The target is ThiS, a small sulfur carrier protein from Staphylococcus. The site combines strands, loops and parts of helices, with acidic and basic side chains scattered among hydrophobic ones. The binder is an antibody Fv. Every structure and binding outcome here comes from computation, not measurement.

Target sequence: MVNTKEVSLMNLNINGDAFEIDRLMTIAELIECLEIEGKRIAIELNGQVIKRSLWPTYTLSDNDQIEILEFVGGG

Starting design: VH: QVQLQETGGGLVQPGASMKLSCKASGFRISIYPIYWVRQRPGQGLEWVAWINSSRDGTDYNDKVKGRATITRDTSSNTAYLQMSSLTSEDTAVYYCARFYKSKAYWGQGTTVTVSS VL: DIVLTQTPLTLPVSPGQRATISCRASQSLIFEGDSYLQWYQQKPGQPPKLLVYWATKLASGVPARFSGSGSGTDFTLTIHPVEPEDFATYFCQQDYTFRITFGGGTKLEIK

Predicted starting complex, target first:
Amino acid sequence: MVNTKEVSLMNLNINGDAFEIDRLMTIAELIECLEIEGKRIAIELNGQVIKRSLWPTYTLSDNDQIEILEFVGGG
Amino acid sequence: QVQLQETGGGLVQPGASMKLSCKASGFRISIYPIYWVRQRPGQGLEWVAWINSSRDGTDYNDKVKGRATITRDTSSNTAYLQMSSLTSEDTAVYYCARFYKSKAYWGQGTTVTVSS
Amino acid sequence: DIVLTQTPLTLPVSPGQRATISCRASQSLIFEGDSYLQWYQQKPGQPPKLLVYWATKLASGVPARFSGSGSGTDFTLTIHPVEPEDFATYFCQQDYTFRITFGGGTKLEIK
Repeated sequence: MVNTKEVSLMNLNINGDAFEIDRLMTIAELIECLEIEGKRIAIELNGQVIKRSLWPTYTLSDNDQIEILEFVGGG
Repeated sequence: QVQLQETGGGLVQPGASMKLSCKASGFRISIYPIYWVRQRPGQGLEWVAWINSSRDGTDYNDKVKGRATITRDTSSNTAYLQMSSLTSEDTAVYYCARFYKSKAYWGQGTTVTVSS
Repeated sequence: DIVLTQTPLTLPVSPGQRATISCRASQSLIFEGDSYLQWYQQKPGQPPKLLVYWATKLASGVPARFSGSGSGTDFTLTIHPVEPEDFATYFCQQDYTFRITFGGGTKLEIK
């Protein structure tokens, strides 16, 4: 059997920078891959804030525009 | 490999300005906050400035506010600290740093000496 | 700004003994169950080296003789047994806010 399937690339814009990702992933997986501490960030995806509870199941799409903003502060 | 490298230190006259550079490699500065921290001779560590990962939020130690500017250039993957009206109290080793819970990345430091 | 007060300023110990260094924060450092307090080691001419993060968690590659304890406002770094290479200055640091601050340092000296 010959494997001729091309690897899919997903292009993301993160904070105005172009990133190429070689697999389908969720917001949570992206955060882990980038080594960002998730408790103190906000995610805007295509202009909409995405709740942290949705990150594990929210699948990224090609050409998504992502803003990652760190915040701090106590409870 | 994540690395930070500071340059731009040296001997500076009182009242002059300086611009320090923090070149990052192994990561994109567009997605992480960057900190400048300094250490005066024989003293502890003192935070100087911070720039957010997005929208260029910044904050400064009160000792440098009004005469310090932190910026970044994502195309060169470099952060900058400019300071004006330098005095002998600004003599220090200046570090840039990036923090991620289990890891802290510091450069080697660049020494600024403001002559008396 | 959050003040971190370290004690003692100088700690003489002999190799093989236990060293205990305290850090007290002027307010609680807890956010979502974790205390945002770090411990660093610094030797002359070098940048700080992370030992402990979130008060109690050992950073990668740090020997098990280092441990952190405490929560909220009161924190302790313990070194047991002290080895010859451990004589250095130790700082606590908080990143509960972006306006990070450091303790004044504790110089661990050979007795």

Numbering runs sequentially along each chain and follows no antibody scheme. Binder residues are labelled heavy or light, and all others belong to the target. Each step mutates the baseline, the best design so far.

## Step 1: Heavy 55 and light 96

Heavy R55, in CDR-H2, forms a salt bridge with target E44. Light Y96, in CDR-L3, lies against G74 and hydrogen bonds to R40 through its backbone. Consider heavy R55K/light Y96E, which tends to leave predicted binding alone, so the baseline stays.

The lysine only grazes E67, while the glutamate hydrogen bonds to the G74 backbone. Either the old contacts are dispensable or the changes offset each other.

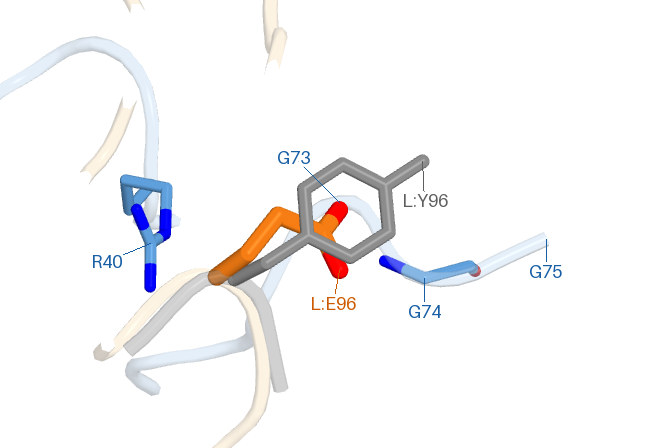
Light Y96E near target R40 and G73 to G75, with the old side chain gray, the new one orange and target residues blue. Dashes in these pictures mark polar contacts in a single prediction; the text counts only contacts that most of the models share.

## Step 2: Heavy 28 and 53

Heavy R28, in CDR-H1, pairs with target D17, hydrogen bonds to the A18 backbone and rests on F19. Heavy S53, in CDR-H2, hydrogen bonds to the I68 backbone. In this model, heavy R28D/S53E appears to leave the binder far worse at binding, and it is dropped.

The complex cannot be placed reliably, so the new contacts are unknown. Repulsion is plausible, since both mutations put acids near acidic parts of the target.

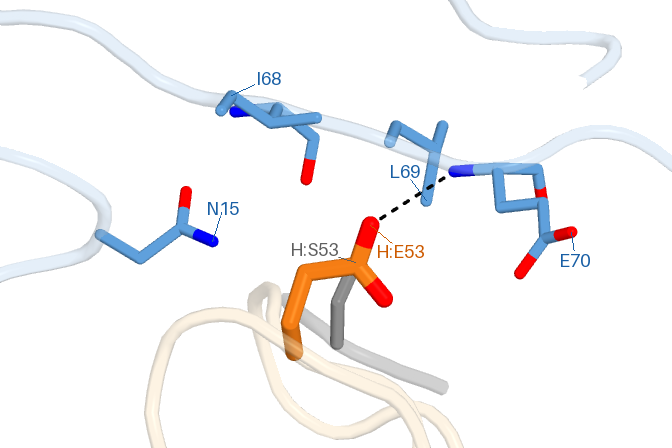
Heavy S53E with target N15, I68, L69 and E70.

## Step 3: Heavy 31 and light 32

Heavy I31 nestles among target I14, N15, F19 and L34. Light E32 contacts K39 and forms a salt bridge with R52. With heavy I31Y/light E32A, the binder likely ranks below the baseline in predicted binding.

Alanine keeps the K39 contacts but cannot pair with R52. The tyrosine reaches D17 and the A18 backbone, while heavy R28 loses F19. Crowding in CDR-H1 or the lost charge could be responsible.

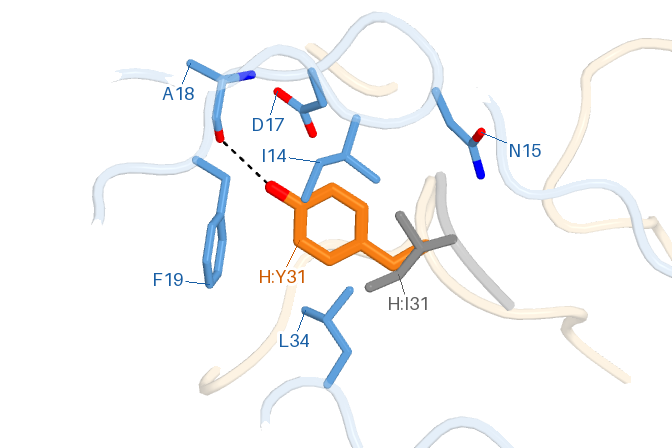
Heavy I31Y among target I14, N15, D17, A18, F19 and L34.

## Step 4: Light 36 and 96

Light Y36, in CDR-L1, leans on target R40, the residue held by the backbone of light Y96. Consider light Y36V/Y96F, which tends to worsen predicted binding and is set aside.

Valine hardly reaches R40, and the phenylalanine meets G73 without the backbone bond. Light E32 also loses R52. Weaker support around R40 is a reasonable suspect.

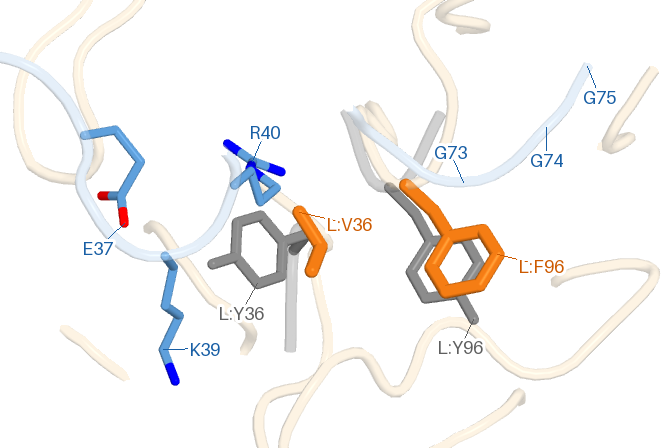
Light Y36V/Y96F near target E37, K39, R40 and G73 to G75.

## Step 5: Light 31 and 96

Light F31 covers target K39, R40, G73 and G74, and its backbone bonds to K39. Light Y96 also touches R40 and G74. In this model, light F31Y/Y96F appears to leave the binder no better or worse at binding, and the baseline holds.

Both rings stay on the target, and light F96 keeps the R40 bond. Its tolerance here points toward light Y36V as the problem in step 4.

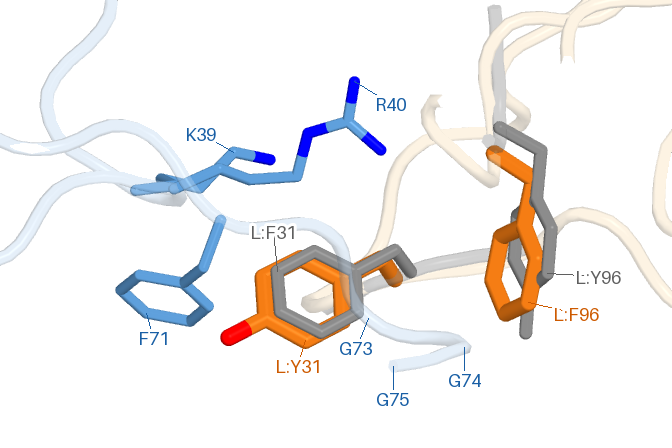
Light F31Y/Y96F near target K39, R40, F71 and G73 to G75.

## Step 6: Light 31 and 95

Light F31 lies across target K39 and R40, while light D95 holds R40 by a salt bridge and a backbone hydrogen bond. With light F31Y/D95E, the binder likely ranks alongside the baseline in predicted binding and does not replace it.

The tyrosine still covers both residues, and the glutamate keeps only the backbone bond. This salt bridge seems expendable.

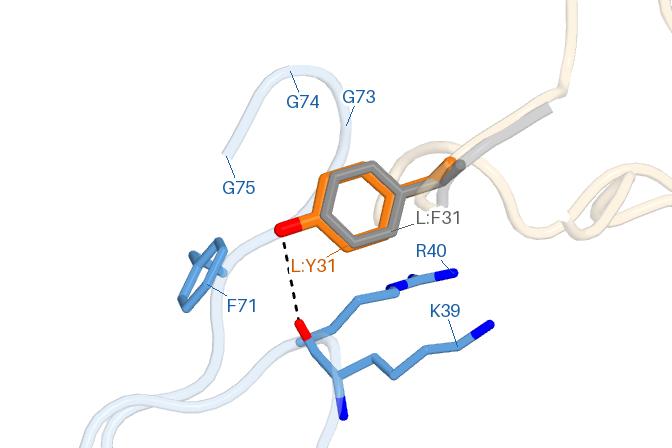
Light F31Y near target K39, R40, F71 and G73 to G75.

## Step 7: Light 31 and 34

Target K39 touches the ring of light F31 and forms a salt bridge with light D34. Consider light F31I/D34V, which tends to weaken predicted binding and is not kept.

The isoleucine makes no lasting contact, valine touches K39 without balancing its charge, and light E32 loses R52. A lysine suits a ring along its stem and an acid at its tip, and losing either may matter.

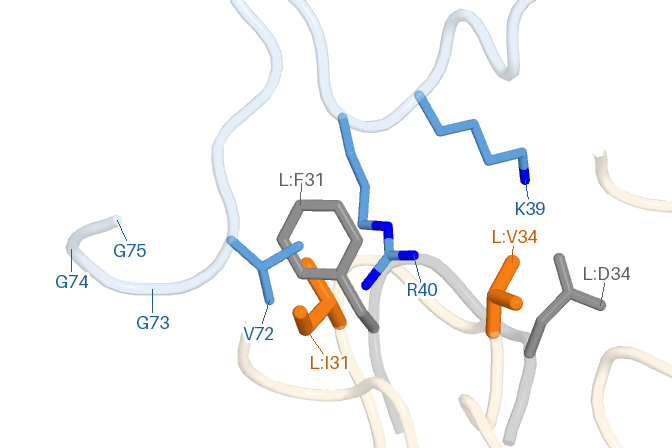
Light F31I/D34V near target K39, R40 and V72 to G75.

## Step 8: Heavy 28

Heavy R28Y replaces the arginine that engages target D17, A18 and F19. In this model, it appears to leave the binder worse at binding, so arginine stays.

Tyrosine touches D17 and F19 but makes neither the salt bridge nor the A18 bond, and neighboring CDR-H1 contacts slip. This lone mutation suggests that bulk cannot replace arginine's charge and hydrogen bonding.

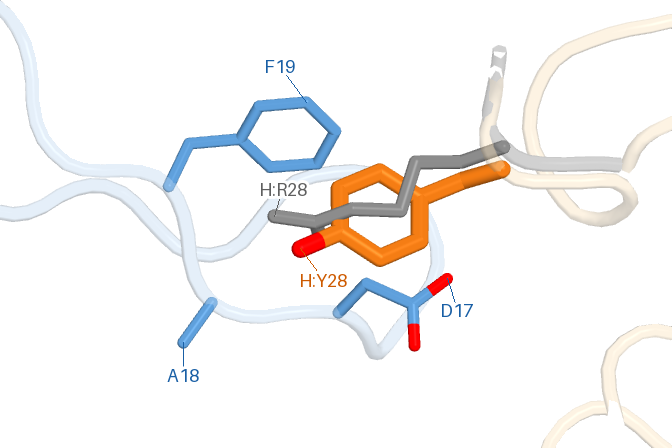
Heavy R28Y beside target D17, A18 and F19.

## Step 9: Heavy 55 and light 36

Heavy R55 pairs with target E44, and light Y36 rests against R40. With heavy R55Y/light Y36F, the binder likely ranks level with the baseline in predicted binding, so neither is adopted.

The tyrosine settles on L69, and the phenylalanine spans K39 and R40, suggesting that the ring at light 36 matters more than its hydroxyl. New heavy-chain hydrogen bonds to E70 and E35 may offset the lost E44 and R52 salt bridges.

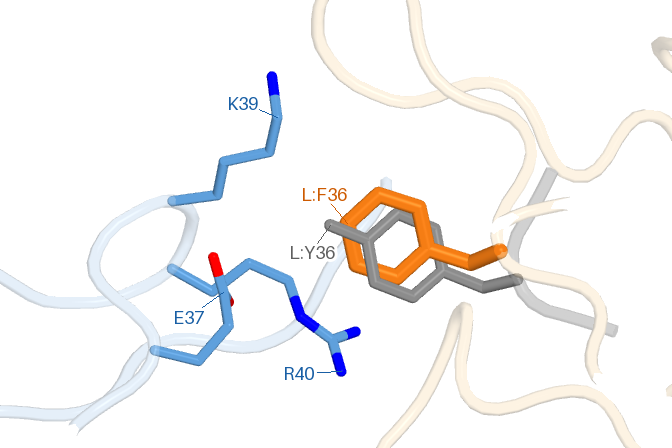
Light Y36F beside target E37, K39 and R40.

## Step 10: Heavy 28 and 30

Heavy R28 and heavy S30 both engage target D17, and the serine's backbone bonds to N15. Consider heavy R28S/S30Y, which tends to worsen predicted binding and is discarded.

The new serine hydrogen bonds to D17, while the tyrosine keeps only the N15 bond. D17 has again lost its charged partner, though the tyrosine may share the blame.

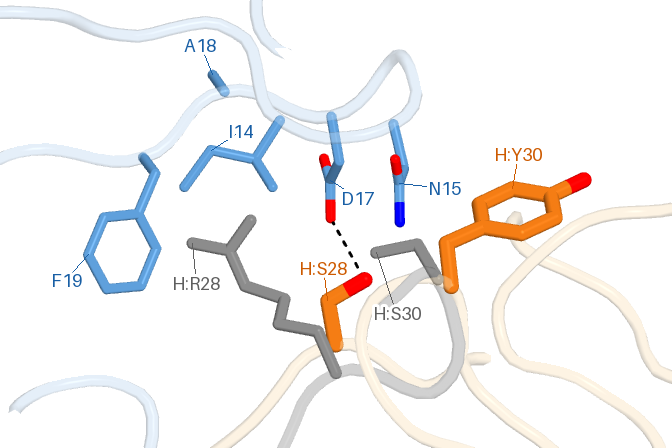
Heavy R28S/S30Y near target I14, N15, D17, A18 and F19.

## Step 11: Light 34 and 54

Light D34 pairs with target K39, and light W54, in CDR-L2, lies over E37 and K39. In this model, light D34Y/W54Q appears to leave the binder worse at binding, and the baseline stands.

Tyrosine touches K39, glutamine merely brushes E37, and light E32 loses its bonds to K39 and R52. As in step 7, removing an acid and a ring around K39 seems costly.

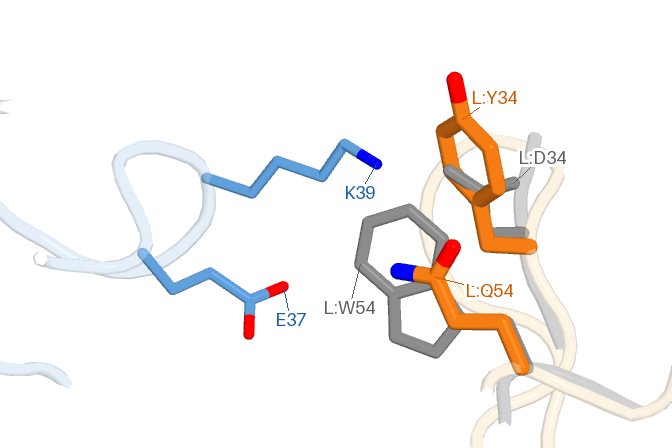
Light D34Y/W54Q beside target E37 and K39.

## Step 12: Heavy 28 and light 31

Heavy R28 holds target D17, A18 and F19, while light F31 covers K39, R40, G73 and G74. With heavy R28F/light F31N, the binder likely falls below the baseline in predicted binding.

The phenylalanine touches D17 and F19 without polar bonds, much like the tyrosine in step 8. The asparagine only skims K39 and R40, so both mutations may contribute.

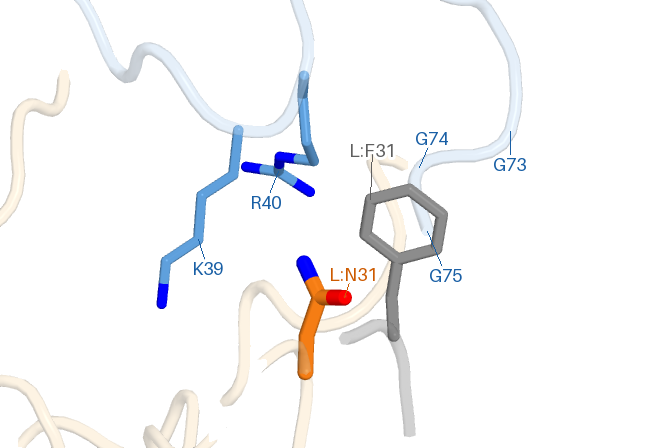
Light F31N near target K39, R40 and G73 to G75.

## Step 13: Heavy 52 and light 96

Heavy N52, in CDR-H2, touches target L69 and bonds to the E70 backbone. Light Y96 contacts R40 and G74. Consider heavy N52Y/light Y96T, which tends to improve predicted binding and becomes the baseline.

The tyrosine lies against E70 and V72, heavy S54 gains a bond to the I68 backbone, and the threonine hardly meets R40. CDR-H2 may sit better, but neither mutation can be credited alone.

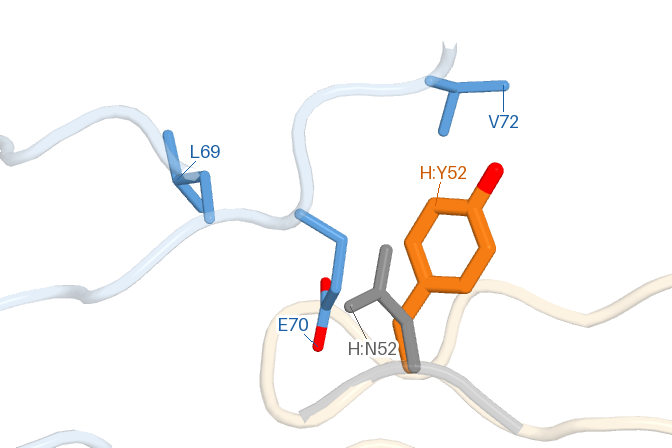
Heavy N52Y beside target L69, E70 and V72.

## Step 14: Heavy 55

In the new baseline, heavy R55 rests on target L69. In this model, heavy R55I appears to leave the binder worse at binding, so arginine remains.

Isoleucine only grazes L69 and E70, and heavy I31 shifts away from N15 and L34. Lysine and tyrosine were tolerated in earlier pairs, so reach may matter more than charge.

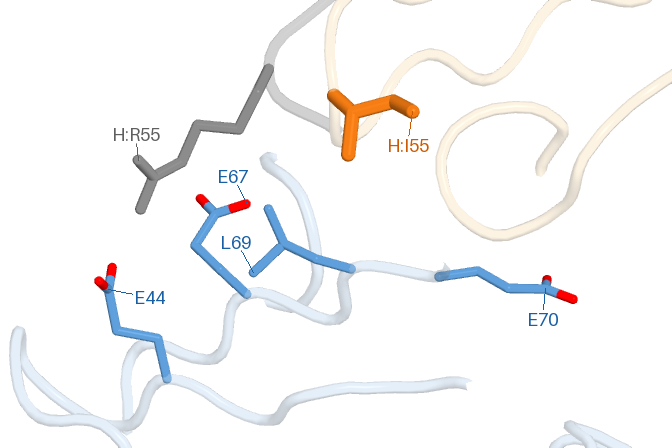
Heavy R55I near target E44, E67, L69 and E70.

## Step 15: Heavy 52 and 57

Heavy Y52 touches target E70 and V72, while heavy G57 has no consistent contact. With heavy Y52S/G57E, the binder likely ranks above the baseline in predicted binding, and both carry forward.

Serine just brushes E70 and the glutamate stays off the target, so their own contacts do not explain the gain. Heavy S54 now rests against E67 and heavy R55 pairs with it, hinting that the loop has resettled.

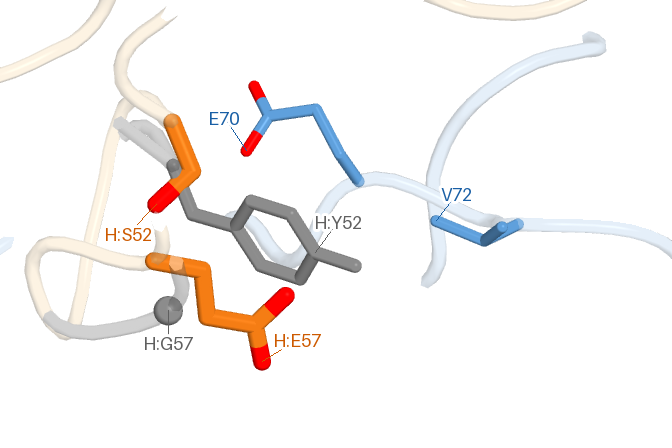
Heavy Y52S/G57E near target E70 and V72.

## Step 16: Heavy 100

Heavy Y100, in CDR-H3, sits against target E35 and I36. Consider heavy Y100W, which tends to worsen predicted binding and is left behind.

Tryptophan extends to target E32 and E37 and bonds to the I36 backbone, but light E32 loses R52 and light Y36 loses K39. The larger ring may gain local contact by displacing its neighbors.

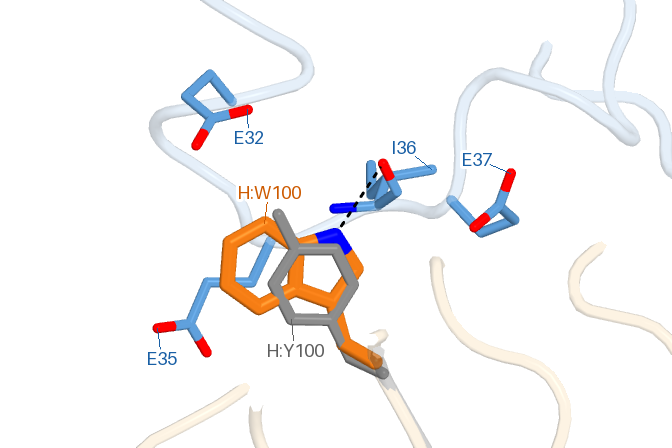
Heavy Y100W beside target E32, E35, I36 and E37.

## Step 17: Heavy 28 and light 31

Heavy R28 pairs with target D17 and rests on F19, while light F31 touches K39. In this model, heavy R28M/light F31T appears to leave the binder far worse at binding, and it is rejected.

Methionine touches D17 and F19 but has no charge, threonine scarcely reaches K39, and heavy I31 loses F19. Loosening both patches together may explain the large drop.

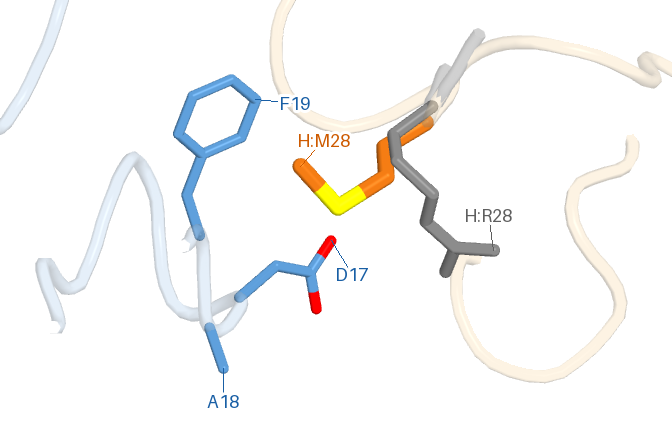
Heavy R28M beside target D17, A18 and F19.

## Step 18: Heavy 100

Heavy Y100G removes the side chain lying against target E35 and I36. With it, the binder likely ranks above the baseline in predicted binding, and the glycine is kept.

Glycine hardly touches E35, but heavy K101 gains a backbone-to-backbone hydrogen bond with that residue, and the light F31 backbone bonds to K39. Together with step 16, this suggests that less bulk or more flexibility helps CDR-H3 settle.

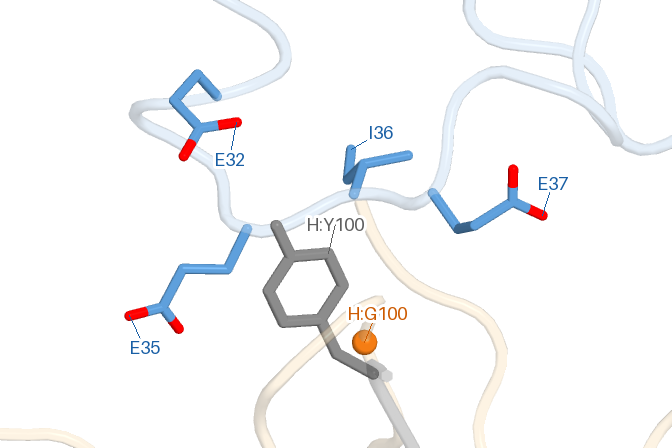
Heavy Y100G near target E32, E35, I36 and E37.

## What this target wants

The best design carries heavy N52S/G57E/Y100G and light Y96T. It is predicted to bind far better than the start, with a confidently modelled interface.

Final design: VH: QVQLQETGGGLVQPGASMKLSCKASGFRISIYPIYWVRQRPGQGLEWVAWISSSRDETDYNDKVKGRATITRDTSSNTAYLQMSSLTSEDTAVYYCARFGKSKAYWGQGTTVTVSS VL: DIVLTQTPLTLPVSPGQRATISCRASQSLIFEGDSYLQWYQQKPGQPPKLLVYWATKLASGVPARFSGSGSGTDFTLTIHPVEPEDFATYFCQQDTTFRITFGGGTKLEIK

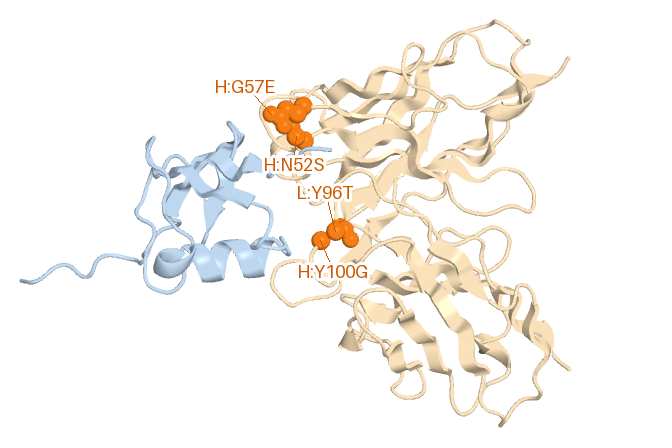
The final complex, with the target pale blue, the binder pale orange and side chains that differ from the start as orange spheres.

The predictions favor arginine at heavy 28, facing target D17, since every design that replaces it fares worse. Beside it they favor keeping heavy S30 for hydrogen bonding and heavy I31 against I14 and F19, though neither is tested alone.

Around target K39 and R40, they favor rings at light 31, 36 and 54 and acids at light 32 and 34, on evidence from paired mutations. Phenylalanine and tyrosine seem interchangeable at light 31 and 36. Light 95 and 96 hold R40 through their backbones and tolerate more variety.

Along target E67 to E70, the favored design uses serines at heavy 53 and 54 and a long side chain at heavy 55. At heavy 100 it uses glycine, with heavy R98, K101, K103 and Y105 gathered around target E35.

The predictions argue against adding acids at heavy 28 and 53 together, stripping rings and acids from around K39, and placing isoleucine at heavy 55 or tryptophan at heavy 100. Extra contact from a larger side chain is no guarantee of better predicted binding.